Mutations at the interface of a nanobody and an anti-sigma factor antagonist

The starting design was a nanobody that sat against a largely helical face of an anti-sigma factor antagonist from Nitrospinota, held mainly by its CDR1 and CDR3 loops. All structures and effects on binding were computed, not measured, and reflect how a structure prediction model judged the interface. Residues are numbered sequentially along each chain, not by an antibody scheme.

Target sequence: MASQGIEIAKANNNGIVSLSLKGYMDMNSSPDVREVLTQHFGGGTKAIIVDLSEVPYIDSSGIATLVEGLQWSHSSEKKFRLVGLTPTVKDIFEIARLLQVFEVFGTLEEATQGV

Starting nanobody: QVQLVESGGGLVQPGGSLRLSCAASGFLPFLFGFWALGWFRQAPGQGLEAVAAINGDDGITYYADSVKGRFTISRDNSKNTLYLQMNSLRAEDTAVYYCAARPNWEALRAGEVFYWGQGTLVTVSS

A model of the two together, with the target as the first chain:
């Protein structure tokens, strides 16, 4: 049964944008996340940090949304970082060979260093 | 900044051939294979129809029944390019053809497409 949506909490601290997600990242919910992310793909954004600690599952649509953030960070020489991969999501990233591609941290504090 | 740009359209007689290209930019080169790519078309007065798709990692292809045996989709990840070889063209193939990218294909459907090209016109006419 598809999820009904995803809760997105955002904060911007001097160009460090953090998005805290709660719920499934799948094809029903990822468009909402994508819309919020892409709003920050310019201007004064120095880094986007996505907190996945309350995301128990991600599918290919959710992964593509995160890949867009990575593509933005490389094309703009900014940072795109992930925090708090749950065990299931971490396994999905490992199977997709994406765990080494993203900068992944255990805590938000760690993810903000060097920004 | 991802962009998909189609080329190769034009006027061709029935029974003829065309090869469409789609140049992709803005994708990370080492992640271009993550994206499944496909071709859609829209004939005058018709809805959007999925024509063919090719998955990134496994290279599995899908074709609409109307084009099986006549069209071949392929991709060259080293050049960030998607192709559609169209043979034995018919008047019914006349349409604007669009390149599209999405994370994965399980069936030929519109929707879930992350990036669209602007289209290239193919006209099959005497």
């Amino acid at each position: 049964m598809a999820s009904q949506g995803i809760e997105i909490a955002k904060a911007n601290n001097n160009g460090i944008v953090s998005l805290s997600l709660k719920g499934y990242m799948d094809m029903n919910s990822s468009p909402d996340v994508r819309e919020v992310l892409t709003q920050h793909f310019g201007g004064g954004t120095k880094a986007i940090i996505v907190d996945l600690s309350e995301v128990p599952y991600i599918d290919s649509s959710g992964i593509a949304t995160l890949v867009e953030g990575l593509q933005w960070s490389h094309s703009s020489e900014k940072k795109f970082r992930l925090v708090g991969l749950t065990p299931t999501v971490k396994d999905i990233f490992e199977i997709a060979r994406l765990l080494q591609v993203f900068e992944v941290f255990g805590t938000l504090e760690e993810a903000t260093q060097g920004v | 900044q991802v962009q998909l740009v189609e080329s190769g359209g034009g006027l061709v007689q029935p029974g003829g051939s065309l090869r469409l290209s789609c140049a992709a930019s803005g994708f990370l080169p080492f992640l271009f294979g993550f994206w499944a790519l496909g071709w859609f078309r829209q004939a005058p007065g018709q809805g959007l129809e999925a024509v063919a798709a090719i998955n990134g990692d496994d290279g599995i292809t899908y074709y609409a029944d109307s084009v099986k045996g006549r069209f071949t989709i392929s991709r060259d990840n080293s050049k960030n390019t998607l192709y559609l070889q169209m043979n034995s063209l018919r008047a019914e193939d006349t349409a604007v053809y669009y390149c599209a990218a999405r994370p994965n294909w399980e069936a030929l459907r519109a929707g879930e497409v992350f990036y669209w090209g602007q289209g290239t016109l193919v006209t099959v006419s005497s």

CDR1 supplied a cluster of hydrophobic side chains. Its Leu28 lay against target Leu70, Gln71 and His74, Phe30 and Leu31 met target Val101, and Phe34 covered target Ile63, Ala64 and Val67. Trp35 rested on target Ala64 and Val67 and hydrogen-bonded to Gln71. In CDR3, Pro103 touched target Ser60 and Ala64, Glu112 met target Met27, Phe114 lay across target Arg34, Ala64 and Glu68, and Tyr115 hydrogen-bonded to that glutamate. Every mutation was made in the nanobody, on the best design so far, here called the current lead.

The first mutant changed Gly33 to Arg and Trp35 to Phe, both in CDR1, and ranked far lower than the starting design. Gly33 had made no stable contact, whereas replacing Trp35 removed the indole nitrogen able to bond to target Gln71. The mutant could not be placed reliably on the target, so its own contacts were unknown.

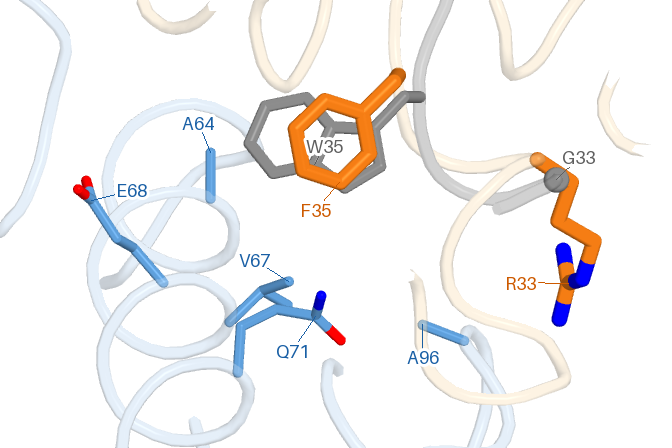
Trp35 to Phe and Gly33 to Arg near target Ala64, Val67, Glu68, Gln71 and Ala96, with old side chains in gray, new ones in orange and target residues in blue. The close-ups each come from a single predicted structure, whose polar contacts are dashed; the text goes by what most predictions agree on, which may be fewer bonds.

Pairing Trp35 to Phe with Val113 to Pro in CDR3 was predicted to be very harmful. No trustworthy binding position emerged. Val113 had no lasting target contact, which cast suspicion on the smaller ring at 35, although proline could also have distorted CDR3.

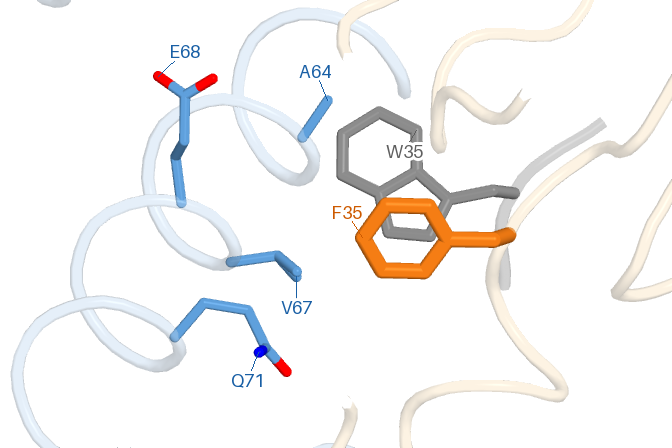
Trp35 to Phe beside target Ala64, Val67, Glu68 and Gln71.

With Trp35 to Phe and Ala107 to Trp, the nanobody was predicted to bind much more weakly. Ala107 in CDR3 had not engaged the target, and adding an indole there while removing one from CDR1 left the complex poorly defined.

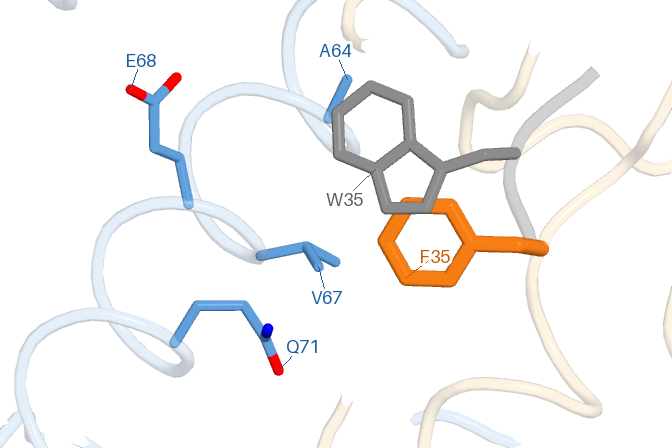
Target Ala64, Val67, Glu68 and Gln71 around the Trp35 to Phe mutation.

A mutant combining Gly33 to Arg, Trp35 to Phe and Glu112 to Gln ranked far lower. The third mutation neutralized the side chain that had touched target Met27, and the placement was again uncertain. Phe35 was common to all these mutants, suggesting that the starting arrangement relied on tryptophan, but it was never tested alone.

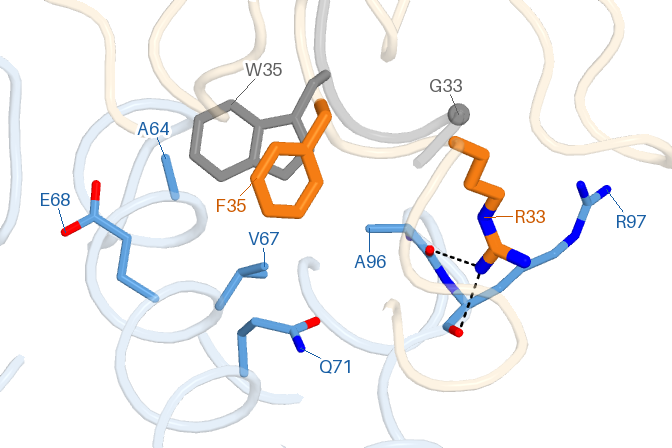
Trp35 to Phe and Gly33 to Arg with target Ala64, Val67, Glu68, Gln71, Ala96 and Arg97.

Changing Phe30 to Gly, Pro103 to Ser and Arg109 to Gln gave a better predicted binder, which became the current lead. Ser103 hydrogen-bonded to target Glu68, as proline could not. Gly30 gave up the contact with target Val101, and position 109 in CDR3 stayed out of the interface. The nanobody shifted, so that target Gln71 lost its bond to Trp35 and bonded instead to the CDR1 backbone at Gly26 and Leu28. These new polar contacts may explain the gain, though no single mutation could be credited.

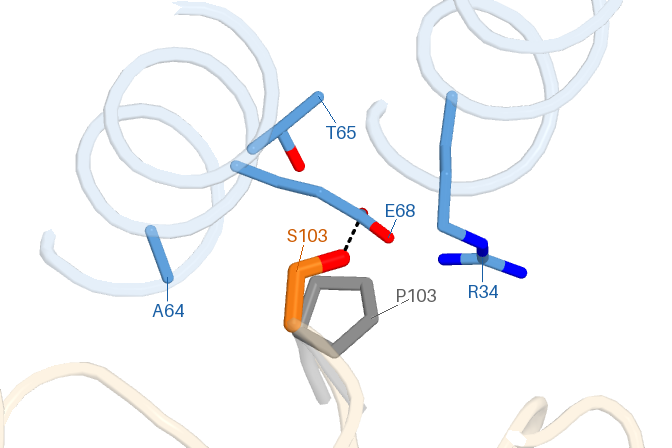
Pro103 to Ser near target Arg34, Ala64, Thr65 and Glu68, with the old binder laid onto the new pose.

On this background, Gly26 to Val with Trp35 to Phe was predicted to be strongly harmful. Trp35 had now been lying against target Glu68 and Gln71, and the backbone of Gly26 had bonded to the latter. No dependable complex was obtained, but a branched valine may have resisted a backbone shape that glycine allowed.

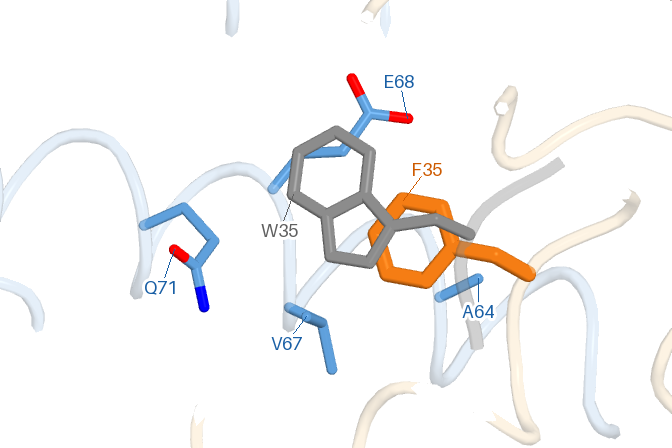
Trp35 to Phe shown with target Ala64, Val67, Glu68 and Gln71.

The CDR3 mutations Arg102 to Gly, Asn104 to Phe and Ala107 to Leu were together predicted to be harmless, ranking about level with the current lead, which was retained. All three original residues had contacted target Arg34, and none of their replacements held a target contact. Arg102 had formed a salt bridge with target Glu68 but also sat near the like charge of Arg34, so its removal plausibly cost an attraction and relieved a repulsion. The nanobody also moved, bringing its Glu106 against target Met27 and Ser61.

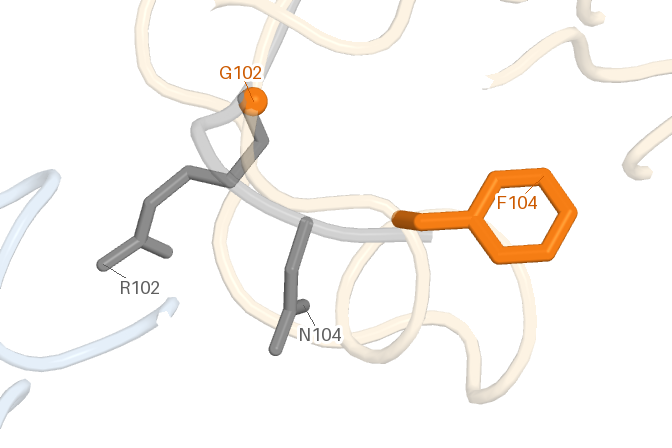
Arg102 to Gly and Asn104 to Phe, with the old binder laid onto the new pose.

Ser103 to Glu with Phe114 to Ser made a much poorer predicted binder, with no reliable orientation. Ser103 had bonded to target Glu68, and Phe114 had rested on target Phe41 and Glu68. A carboxylate at 103 would probably repel that glutamate, while serine at 114 offered little of the ring's packing surface.

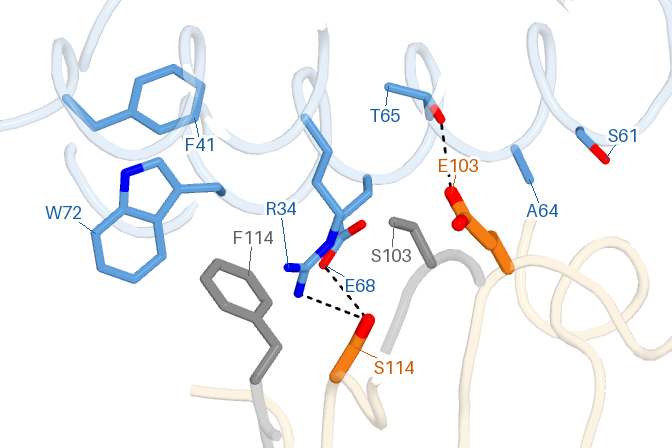
Ser103 to Glu and Phe114 to Ser among target Arg34, Phe41, Ser61, Ala64, Thr65, Glu68 and Trp72.

The mutant carrying Gly26 to Ser and Leu28 to Ser ranked far lower. Both positions had held target Gln71 through their backbones, and the leucine had also fitted against target Leu70 and His74. The new contacts could not be established, but a small polar serine seems a poor substitute for that nonpolar bulk.

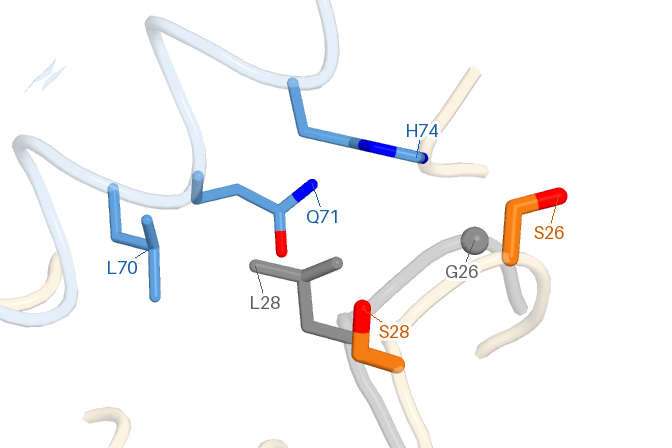
Leu28 to Ser and Gly26 to Ser near target Leu70, Gln71 and His74, with the mutant laid onto the earlier design's pose.

After Gly26 to Asn, Ala107 to Gln and Tyr115 to Leu, binding was predicted to be much weaker. Ala107 had touched target Arg34 and Tyr115 target Gln71, and the mutant found no convincing position. Every replacement of Gly26 had accompanied a large loss, consistent with a need for glycine, though always alongside other mutations.

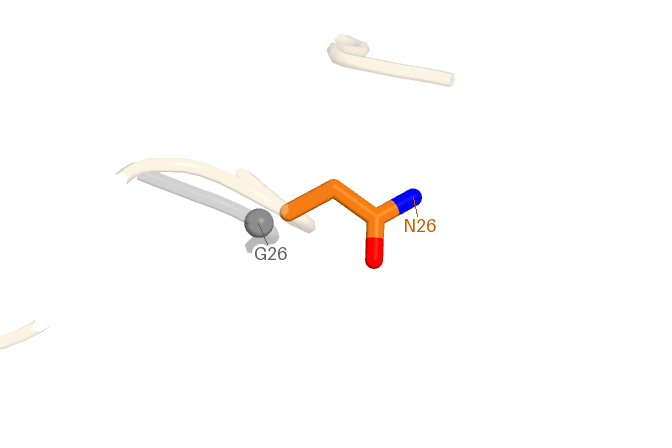
The Gly26 to Asn mutation in CDR1.

Gly33 to Arg with Arg102 to Asp ranked higher, and this mutant became the current lead. Arg33 reached the backbone of target Ala96 with a hydrogen bond where glycine had made no stable contact. The charge reversal at 102 turned repulsion from target Arg34 into a salt bridge, at the price of a like charge near target Glu68. Binder Ser103 also gained a bond to Arg34. Either mutation could have supplied the benefit.

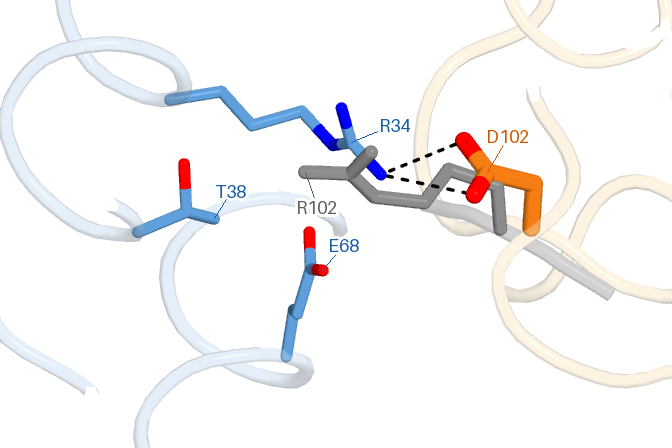
Arg102 to Asp with target Arg34, Thr38 and Glu68.

Ser103 to Asn and Asn104 to Gln were jointly predicted to be very harmful. Asn103 kept the bonds to target Arg34 and Glu68 and added one to the Ala64 backbone, while Gln104 gained bonds to target Ser61 and Thr65. Binder Trp35 lost its contact with target Val67, but the contacts did not readily explain so large a fall. More hydrogen bonds did not ensure a better prediction.

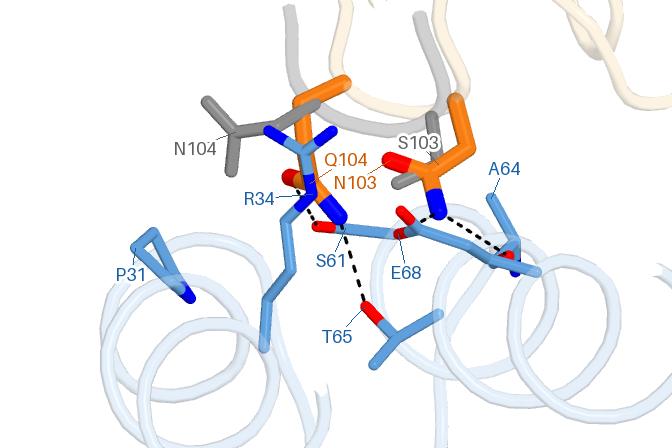
Ser103 to Asn and Asn104 to Gln among target Pro31, Arg34, Ser61, Ala64, Thr65 and Glu68.

Mutating Leu28 to Asn and Ala107 to Asp produced a far poorer predicted binder whose placement was unresolved. Ala107 had only grazed target Arg34, whereas Leu28 had been seated against target Leu70, Gln71 and His74. As with serine, a polar residue at 28 was the likelier cause, although the new charge at 107 could have contributed.

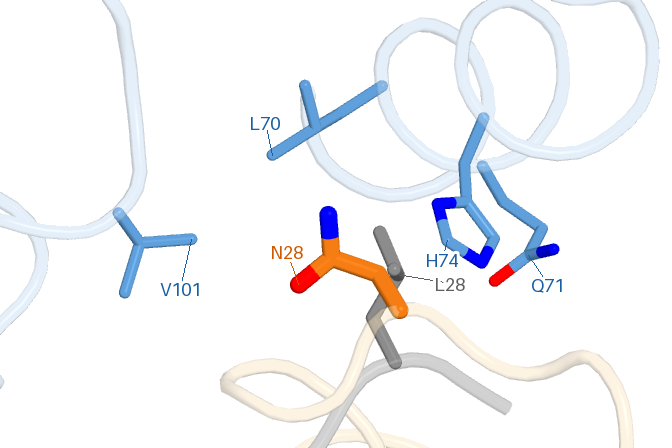
Leu28 to Asn beside target Leu70, Gln71, His74 and Val101.

The mutant with Trp35 to Phe and Asp102 to Gly was predicted to bind more tightly and became the current lead. Phe35 stayed against target Val67 and Glu68 but no longer reached Gln71. Gly102 gave up both the salt bridge to target Arg34 and the like charge near Glu68. Elsewhere, binder Phe34 exchanged target Ala64 for Ala96, and Asp57 in CDR2 bonded to target Ser60. Since Phe35 had previously appeared only in much poorer mutants, its effect probably depended on its surroundings, perhaps including the glycine at 102.

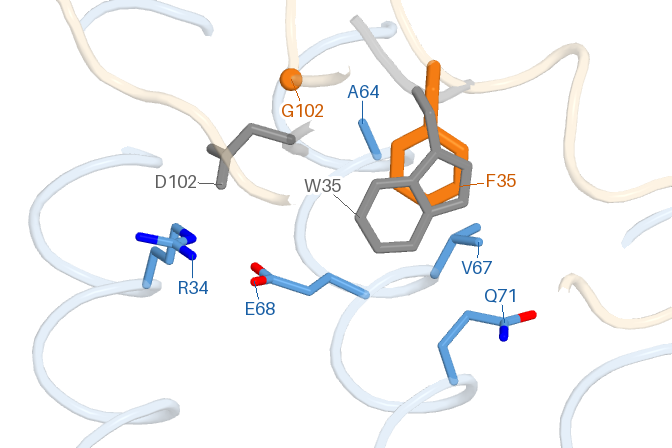
Trp35 to Phe and Asp102 to Gly with target Arg34, Ala64, Val67, Glu68 and Gln71.

Phe27 to Leu with Phe34 to Leu, both in CDR1, ranked far lower. Leu27 still met target Gln71, but Leu34 kept only target Val67 and Leu98, losing Ile63 and Ala96. Hydrophobic character alone seemed insufficient, and the breadth of the aromatic ring may have been needed to span this patch.

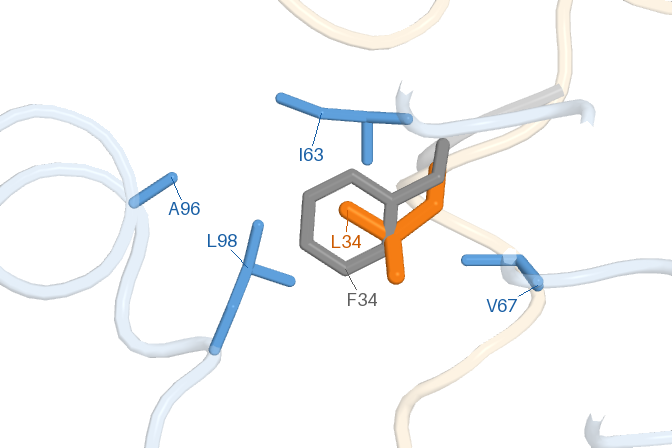
Phe34 to Leu beside target Ile63, Val67, Ala96 and Leu98.

Changing Phe27 to Gln and Tyr115 to Asn was predicted to weaken binding greatly. Gln27 only brushed target Gln71, and Asn115 lost the tyrosine's light contact with target Glu68 and Gln71. The backbone bond from binder Gly26 to Gln71 also disappeared, suggesting that one or both rings had helped hold CDR1 in place.

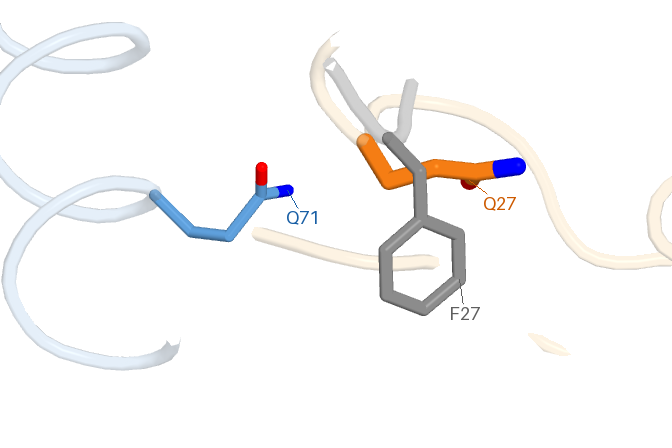
Phe27 to Gln next to target Gln71.

Asn104 to His, Glu112 to Arg and Phe114 to Ala together gave a poorer predicted binder. His104 lay against target Met27 and Ser61 but lacked the asparagine's hydrogen bond to Ser61, and Arg112 preserved the contact with target Pro31. Ala114 reached only target Glu68, where the ring had also covered Arg34 and Ala64. The lost packing and lost bond were both plausible causes.

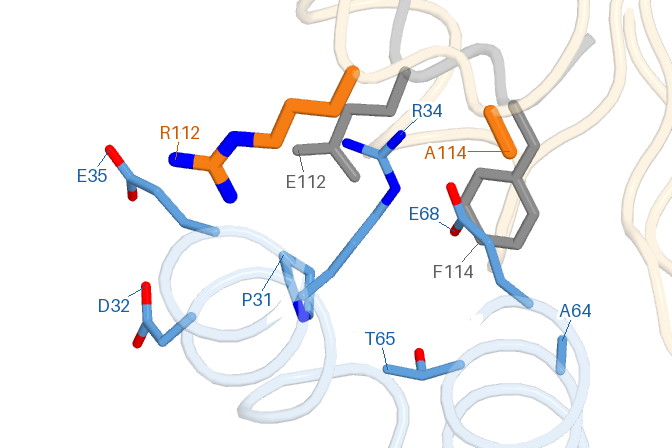
Phe114 to Ala and Glu112 to Arg among target Pro31, Asp32, Arg34, Glu35, Ala64, Thr65 and Glu68.

The combination of Leu31 to Gly and Glu106 to Met ranked far lower. Met106 touched target Met27 as the glutamate had, but Gly31 abandoned the leucine's contacts with target Val67 and Val101. Uncovering these nonpolar residues was the more likely explanation.

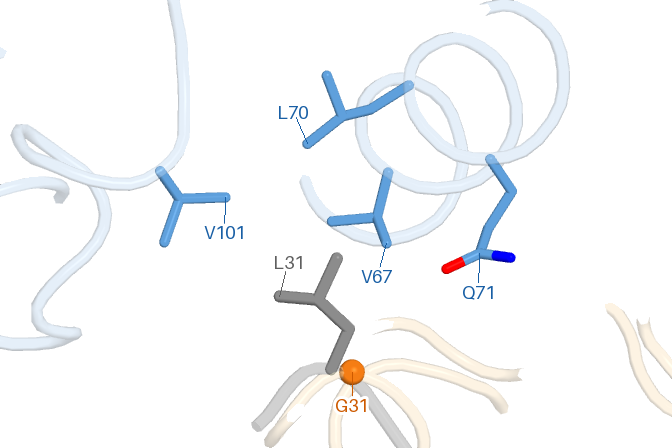
Leu31 to Gly near target Val67, Leu70, Gln71 and Val101.

The best design overall therefore carried Phe30 to Gly, Gly33 to Arg, Trp35 to Phe, Arg102 to Gly, Pro103 to Ser and Arg109 to Gln. It ranked far higher than the starting nanobody, and its interface was predicted with confidence.

Final nanobody: QVQLVESGGGLVQPGGSLRLSCAASGFLPGLFRFFALGWFRQAPGQGLEAVAAINGDDGITYYADSVKGRFTISRDNSKNTLYLQMNSLRAEDTAVYYCAAGSNWEALQAGEVFYWGQGTLVTVSS

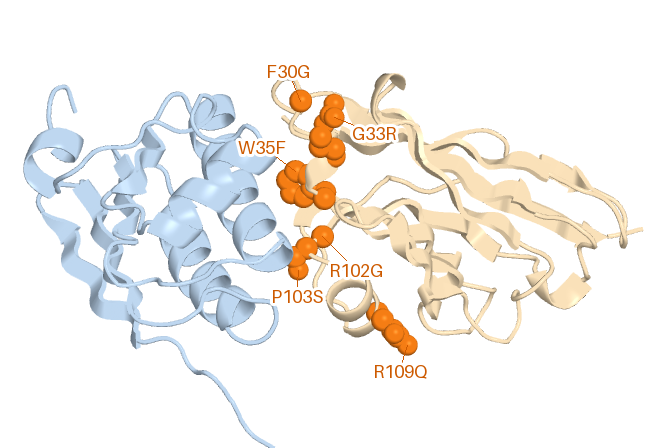
The final complex, with the target in pale blue, the binder in pale orange and side chains that differ from the start as orange spheres.

Taken together, the predictions favored a hydrophobic CDR1 spread over the target helix from Ile63 to His74 and the neighboring Ala96, Leu98 and Val101. In the binder this meant leucines at 28 and 31 and aromatic rings at 27, 34 and 35, with the backbones of Gly26 and Leu28 bonding to target Gln71. In CDR3 they favored phenylalanine at 114 across target Arg34, Ala64 and Glu68, and the compact polar Ser103 and Asn104 beside target Ser61. Position 102 needed no side chain, perhaps because either charge there met both an attracting and a repelling partner. Binder Asp57, Glu106 and Glu112 completed the interface at target Ser60, Met27 and Pro31, respectively.

The predictions disfavored mutants that replaced Gly26, put smaller or polar residues at 27, 28, 31, 34 or 114, or enlarged Ser103, and they accepted phenylalanine at 35 only in a background that included Gly102. Because the mutations always came in groups, these preferences are inferences, but they suggest preserving nonpolar coverage of this target before adding hydrogen bonds or charges.